# Shaping a minibinder against a Maf-like protein

A glycine at the start of a helix is the most distinctive residue of this site: with no side chain, it leaves its backbone open beside a hydrophobic patch. The target is a Maf-like protein from Bacteria candidate phyla, and the binder has 71 residues in three helices. All structures and binding effects here come from computation rather than experiment.

Target sequence: MNIAICGSLAFTYQFAELKQELETMGHEVAIPFTSRRILAGELTLEEILSAKGTGAAANLKAGTDVIRRYYEVVKESDAILVANYEKKGIPGYIGGNTFLEMGFAHVLHKPIFLLHPLPDLPYRDEMESMRPIITDRNLKQFEQQIEVETA

Starting binder: MDEDLDEDFREMISGFPPDDLRALLANMRAWWRMVQEDPDPEFEGYREYFEELYPRLTKIILEALEELEKQ

Modelled complex:
């Protein structure tokens, strides 16, 4: 299965661990482009957060590529995995940018898998309406989905 | 370059039925409220980019809905 991992860039190293685990199970996994650059040592998370419009503006192509790249990656994937770790003291945290990525998956009719249950946040009803599949840390659910799809 | 994104976005939604266009619009409006009410440092690094992008993409969705209503 082609799986796109979504979530806060703060979880970049967790994305790498999830990717490795899912690939060992036989999936193909995409992580955010910026996370790949951080893991390759080309950028730091601090540099990205401090580049208010300068880095993104100087790379207007890259800024445009961020949004276009994400809906195209979702379109080309079989599912997304939202890596909603705890953040700001909130279990299952989903920020606005991750919510937007879920919205793309929803309208493109791609299954939305959550690593953890939905957060106790104001827009929970909207997230529930997207009908996400909560793995509750059980990555074997992707393995079962692959077996059903290939059969 | 911004025009390339607009064209890609129009192409992506060009086959969407009205219900999917309305869902996308609602999701984008909710996203925009979320980032205004609970800013994230990661979003703040891209705020100026998204402030320009949000009205353009929502306008494209609204135009697509209007065109379908003419038919």
């Amino acid at each position: 299965m082609n799986i796109a991992i979504c979530g806060s860039l703060a979880f970049t190293y967790q994305f790498a661990e999830l990717k490795q685990e899912l690939e060992t199970m036989g999936h193909e996994v995409a992580i955010p482009f910026t996370s790949r650059r951080i893991l390759a040592g080309e950028l730091t998370l601090e540099e990205i957060l401090s580049a208010k419009g300068t880095g993104a503006a100087a790379n207007l192509k890259a800024g445009t590529d961020v949004i276009r790249r994400y809906y195209e990656v979702v379109k080309e994937s079989d599912a997304i995995l939202v890596a909603n770790y705890e953040k700001k003291g909130i279990p299952g945290y989903i920020g606005g940018n991750t919510f937007l990525e879920m919205g793309f998956a929803h309208v493109l009719h791609k299954p939305i898998f959550l690593l953890h249950p939905l957060p106790d946040l104001p827009y929970r009803d909207e997230m529930e309406s997207m009908r996400p599949i909560i793995t509750d840390r059980n990555l074997k659910q992707f393995e079962q989905q692959i077996e059903v799809e290939t059969a | 370059m911004d025009e390339d994104l607009d064209e890609d976005f129009r192409e992506m939604i060009s086959g969407f039925p009205p219900d999917d266009l309305r869902a996308l619009l609602a999701n984008m409006r909710a996203w925009w409220r979320m980032v205004q009410e609970d800013p994230d440092p990661e979003f703040e690094g891209y705020r100026e980019y998204f402030e320009e992008l949000y009205p353009r993409l929502t306008k494209i969705i609204l135009e697509a809905l209007e065109e379908l209503e003419k038919q």

Substitutions always refer to the binder, and each design is built on the running best and compared with it.

## 1. D2S

D2S gives a better predicted binder and is carried forward. In helix 1, the aspartate only grazes target T64, and serine has no steady partner. The benefit may be indirect, as the binder's D4 backbone gains a hydrogen bond to target R68 and its F9 settles against target Y71.

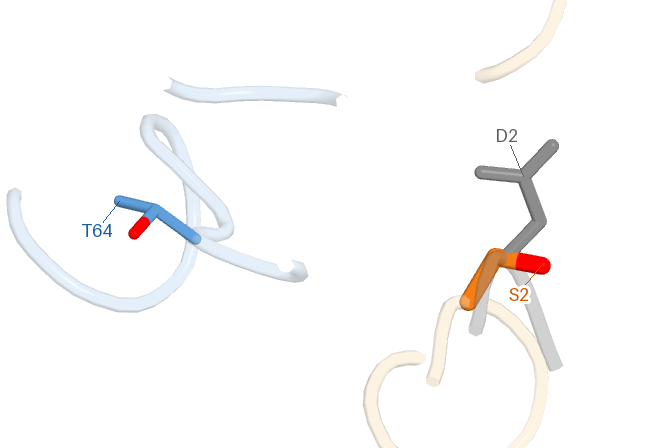
D2S near target T64, with the old side chain gray, the new one orange and target residues blue. The close-ups each come from a single predicted structure, whose polar contacts are dashed; the discussion ignores those that don't recur across predictions.

## 2. P41V

P41V makes a poorer predicted binder. This helix 3 position moves from target L49 to G95 as the binder shifts, and helix 1 loses contacts with target R68. Proline's rigidity may help set the binder's orientation.

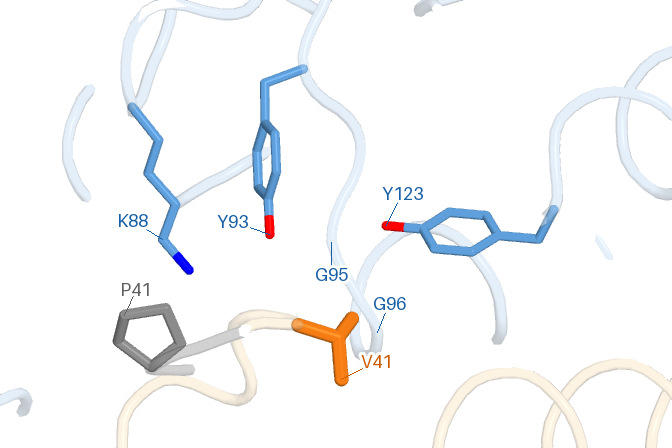
P41V near target K88, G95 and G96, with the old binder overlaid on the new pose.

## 3. F16E

With F16E, the design is a far poorer predicted binder. The loop phenylalanine rests on target V107 and L108, whereas the glutamate variant cannot be placed with confidence. A charge probably suits this hydrophobic patch badly.

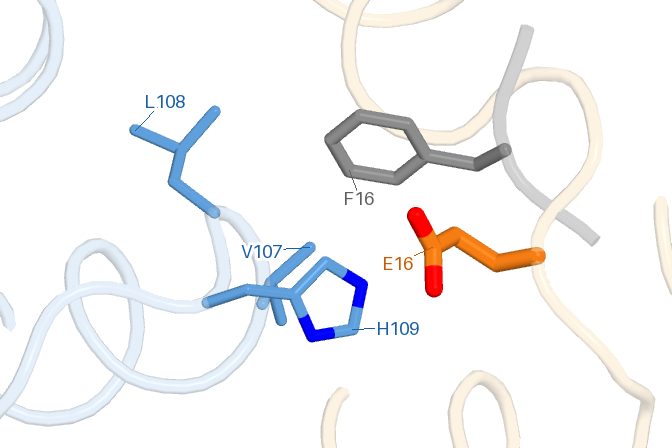
F16E beside target V107, L108 and H109.

## 4. D4Y

D4Y yields a poorer predicted binder. The backbone hydrogen bond to target R68 disappears, and tyrosine finds no lasting contact. Binder L5 also leaves target D65 and R68, suggesting that helix 1 sits less snugly.

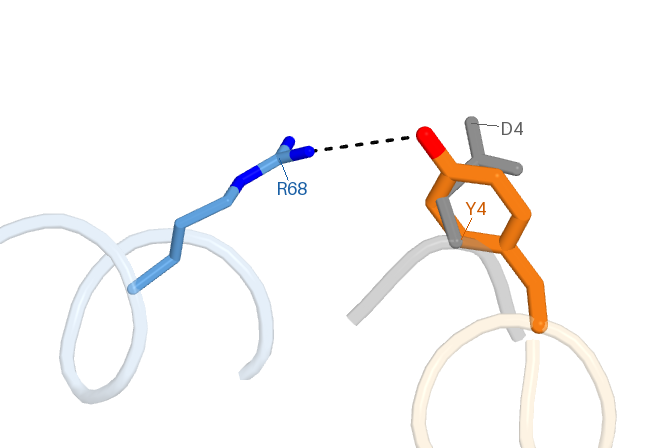
D4Y beside target R68.

## 5. A23F+A30I+G45I+Y46F

A23F+A30I+G45I+Y46F is a better predicted binder and becomes the running best. On helix 2, F23 reaches target H106, V107 and M130, where alanine only brushes V107, and I30 adds target E126 to F99 and Y123. On helix 3, I45 replaces a nearly idle glycine and meets target I48, A57, L60 and K61. Binder F46 gives up a hydrogen bond to target N59 and lies against L60, K61 and V66. Larger nonpolar side chains plausibly fill empty space, though no single substitution can take the credit.

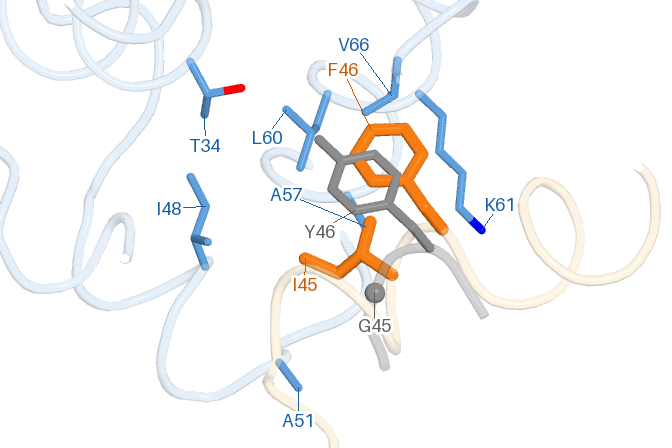
G45I+Y46F among target I48, A57, L60, K61 and V66.

## 6. W31R

W31R produces a far poorer predicted binder. From helix 2, tryptophan covers target I67, G96 and L100 and hydrogen-bonds to N97. Arginine keeps the G96 and N97 interactions but loses both aliphatic partners, so the broad ring appears to matter beyond its hydrogen bond.

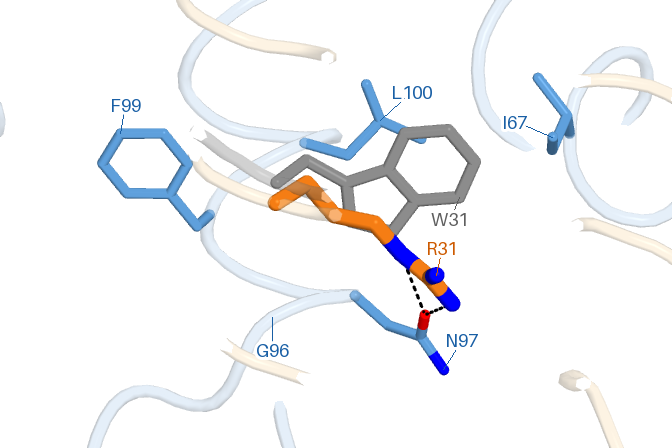
W31R among target I67, G96, N97 and L100.

## 7. L5D+F16I+W31N+P39W

L5D+F16I+W31N+P39W is also a far poorer predicted binder. Binder D5 gains a salt bridge to target R68 but loses Y71, I16 scarcely reaches target V107, and N31 loses target I67 and N97. Loop position 39 stays peripheral. Lost hydrophobic coverage is a likely cause.

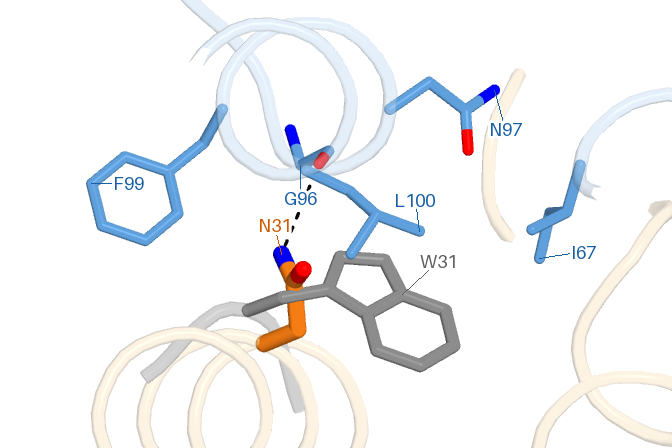
W31N among target I67, G96, N97 and L100.

## 8. I30M+D38V

I30M+D38V gives a poorer predicted binder. Methionine keeps isoleucine's partners, while valine in the loop forfeits a salt bridge to target K88 and a hydrogen bond to Y93. Binder D40 loses its salt bridges too. This points toward the loop, although neither substitution is tested alone.

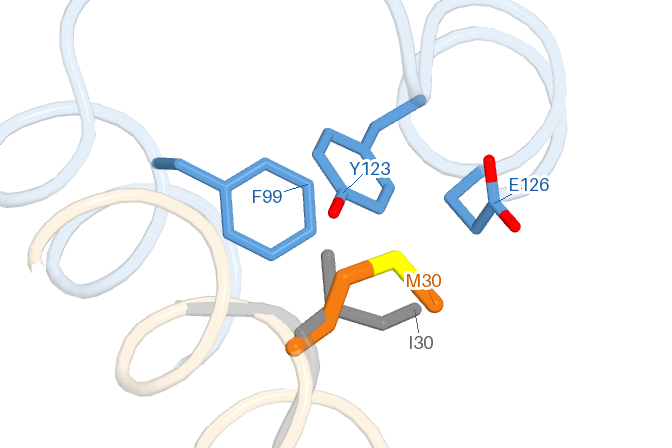
I30M beside target F99, Y123 and E126.

## 9. N27V+Y49E

N27V+Y49E makes a better predicted binder, and both substitutions are kept. On helix 2, asparagine touches only target F99, while valine also meets L100 and G103. On helix 3, glutamate gives up tyrosine's contacts with target D65, V66 and I67 and merely skims K61. A better nonpolar match at position 27 may outweigh that loss, but the two effects cannot be separated.

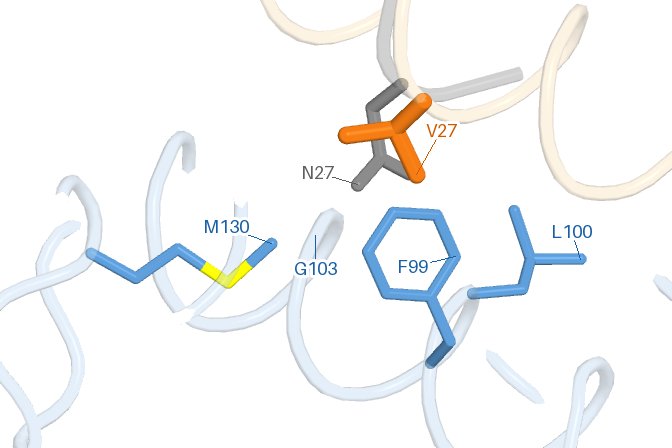
N27V beside target F99, L100 and G103.

## 10. L5F+D40E

The L5F+D40E design is a poorer predicted binder. Phenylalanine trades target D65 and Y71 for T64 and I67, and binder D8 and F9 also lose target Y71. The longer loop acid meets target G96 and N97 instead of pairing with K87 and K88. Either rearrangement could be responsible.

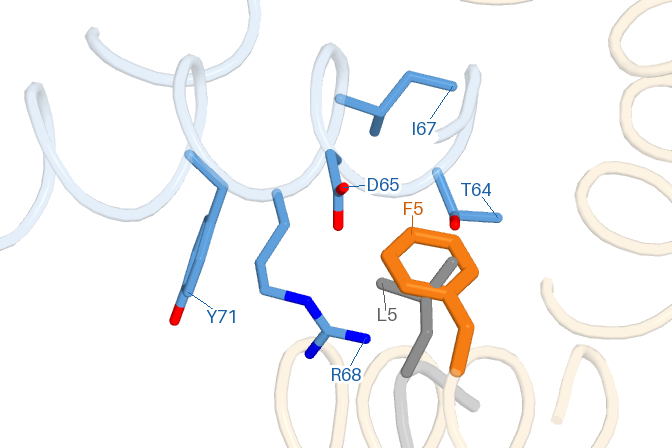
L5F among target T64, D65, I67, R68 and Y71.

## 11. D8E+M12L+M28V+W31R

D8E+M12L+M28V+W31R yields a poorer predicted binder. Binder positions 8 and 12 keep their main partners, and 28 remains marginal. Arginine again loses target I67, this time along with the hydrogen bond to N97. The contacts do not clearly explain why the setback is milder than for W31R alone.

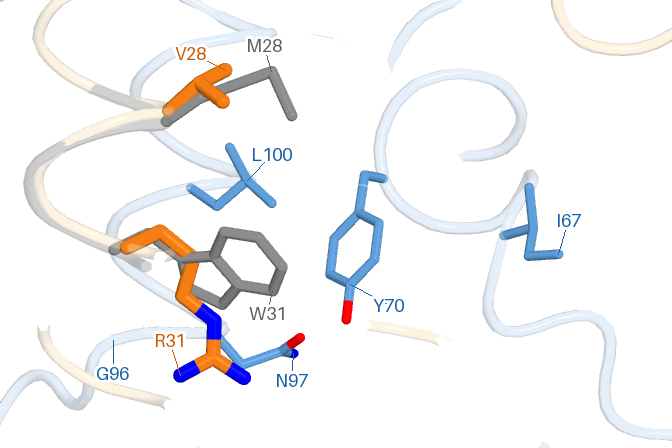
M28V+W31R near target I67, G96, N97 and L100.

## 12. F16Y+D38E

F16Y+D38E is a far poorer predicted binder. Tyrosine keeps target V107 but loses L108. Glutamate retains the salt bridge to target K88, though binder D40 loses its bridge to target K87. A hydroxyl may be unwelcome on the hydrophobic patch, but these modest changes do not fully explain so large a drop.

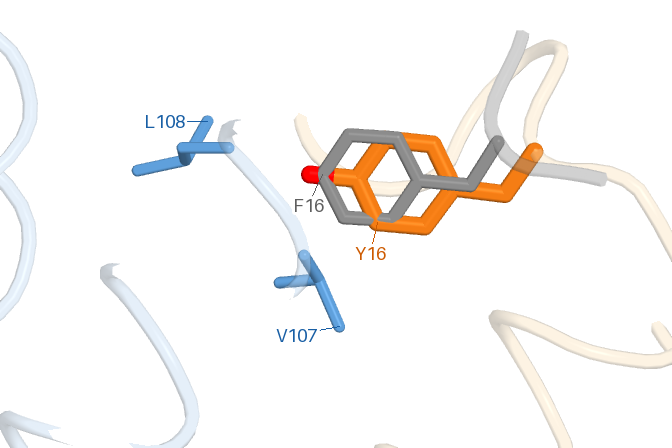
F16Y beside target V107 and L108.

## 13. L5F+D8E+F16L+F43T

With L5F+D8E+F16L+F43T, the result is a poorer predicted binder. Binder positions 5 and 8 both lose target Y71, and L16 misses target L108. On helix 3, threonine hardly reaches target N97, where phenylalanine covers both G96 and N97. The cost may be spread over all these patches.

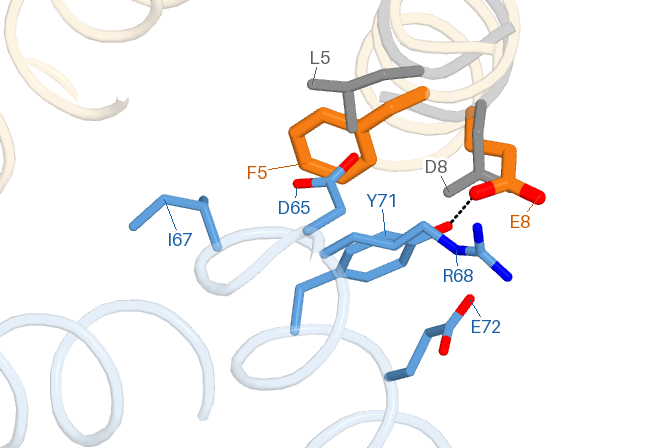
L5F+D8E near target I67, R68, Y71 and E72.

## 14. F23L+P41E+E42D+L53F

F23L+P41E+E42D+L53F makes a poorer predicted binder. Binder L23 trades target M130 for V107, and F53 stays on target I67. The shorter D42 loses a hydrogen bond to target S8 and a salt bridge to K87, which binder E41 picks up. Reduced reach or the missing proline could each contribute.

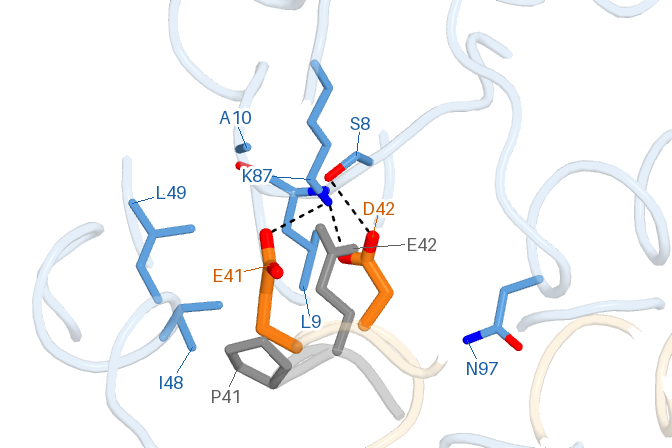
P41E+E42D near target S8, L9, L49 and K87.

## 15. D40N+P41L

D40N+P41L gives a far poorer predicted binder. Neutral asparagine replaces the salt bridges to target K87 and K88 with a backbone hydrogen bond to K88. Position 41 leaves target L49 for G95 and G96, and the binder shifts. The resemblance to P41V again suggests a positioning role for proline.

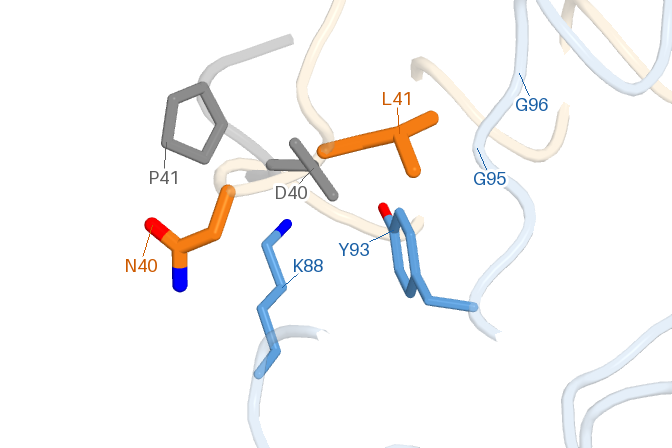
D40N+P41L near target K88, G95 and G96, with the old binder overlaid on the new pose.

## 16. F9L+W31N+I45V+E49S

F9L+W31N+I45V+E49S is a far poorer predicted binder. Binder L9 loses target Y71 and F104, and N31 retains only target L100. Valine adds target I48 and serine hydrogen-bonds to the backbone of target G63, apparently too little to offset the missing aromatic rings.

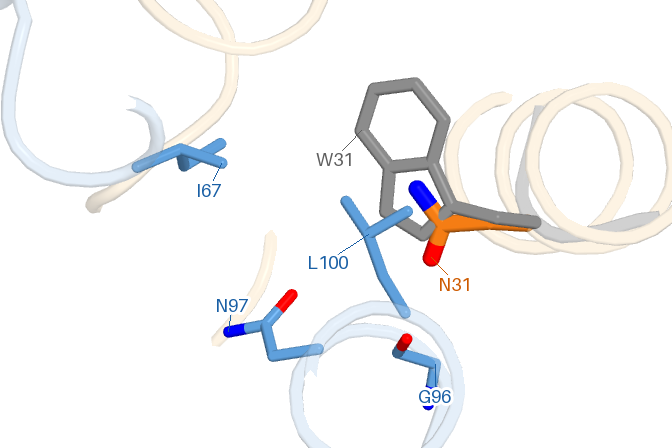
W31N beside target I67, G96, N97 and L100.

## 17. W31V

W31V produces a far poorer predicted binder. Valine touches target F99 and L100 but loses I67, G96 and the hydrogen bond to N97. Hydrophobicity alone seems insufficient without tryptophan's span and ring NH.

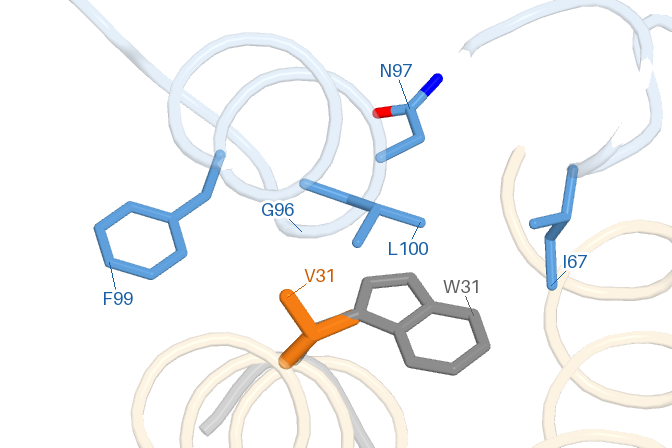
W31V among target I67, G96, N97, F99 and L100.

## What this target wants

The overall best is design 9, carrying D2S+A23F+N27V+A30I+G45I+Y46F+Y49E. It is a far better predicted binder than the start, with a confidently modelled interface.

Final binder: MSEDLDEDFREMISGFPPDDLRFLLAVMRIWWRMVQEDPDPEFEIFREEFEELYPRLTKIILEALEELEKQ

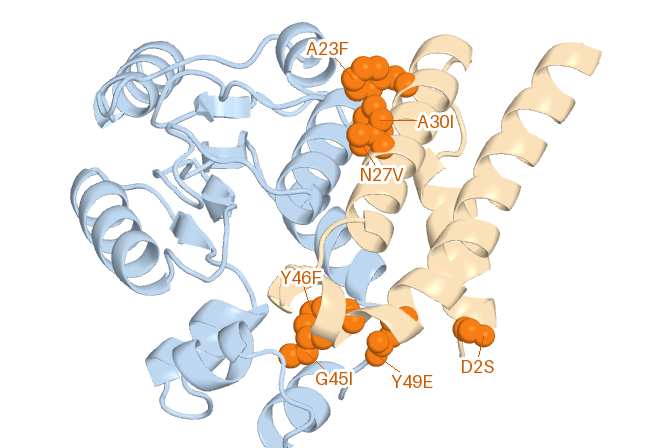
The final complex, with the target pale blue, the binder pale orange and side chains that differ from the start as orange spheres.

At the centre, the predictions favor tryptophan at binder position 31, spanning target I67, G96 and L100 while hydrogen-bonding to N97. They also favor phenylalanine at 16 against target V107 and L108. Nonpolar binder residues F23, V27, I30, I45 and F46 extend the interface, although their support comes from combined substitutions.

On helix 1, the favored arrangement keeps binder L5, F9 and M12 around target Y71, with binder D8 paired to target R68. Near target K87 and K88, it uses the binder acids D38, D40 and E42, with P41 probably holding the geometry.

The predictions argue against replacing binder W31 or P41, putting a charge at 16, or neutralizing the loop acids. Even conservative swaps deserve caution: every design that exchanges aspartate and glutamate is a poorer predicted binder, though each carries other substitutions too.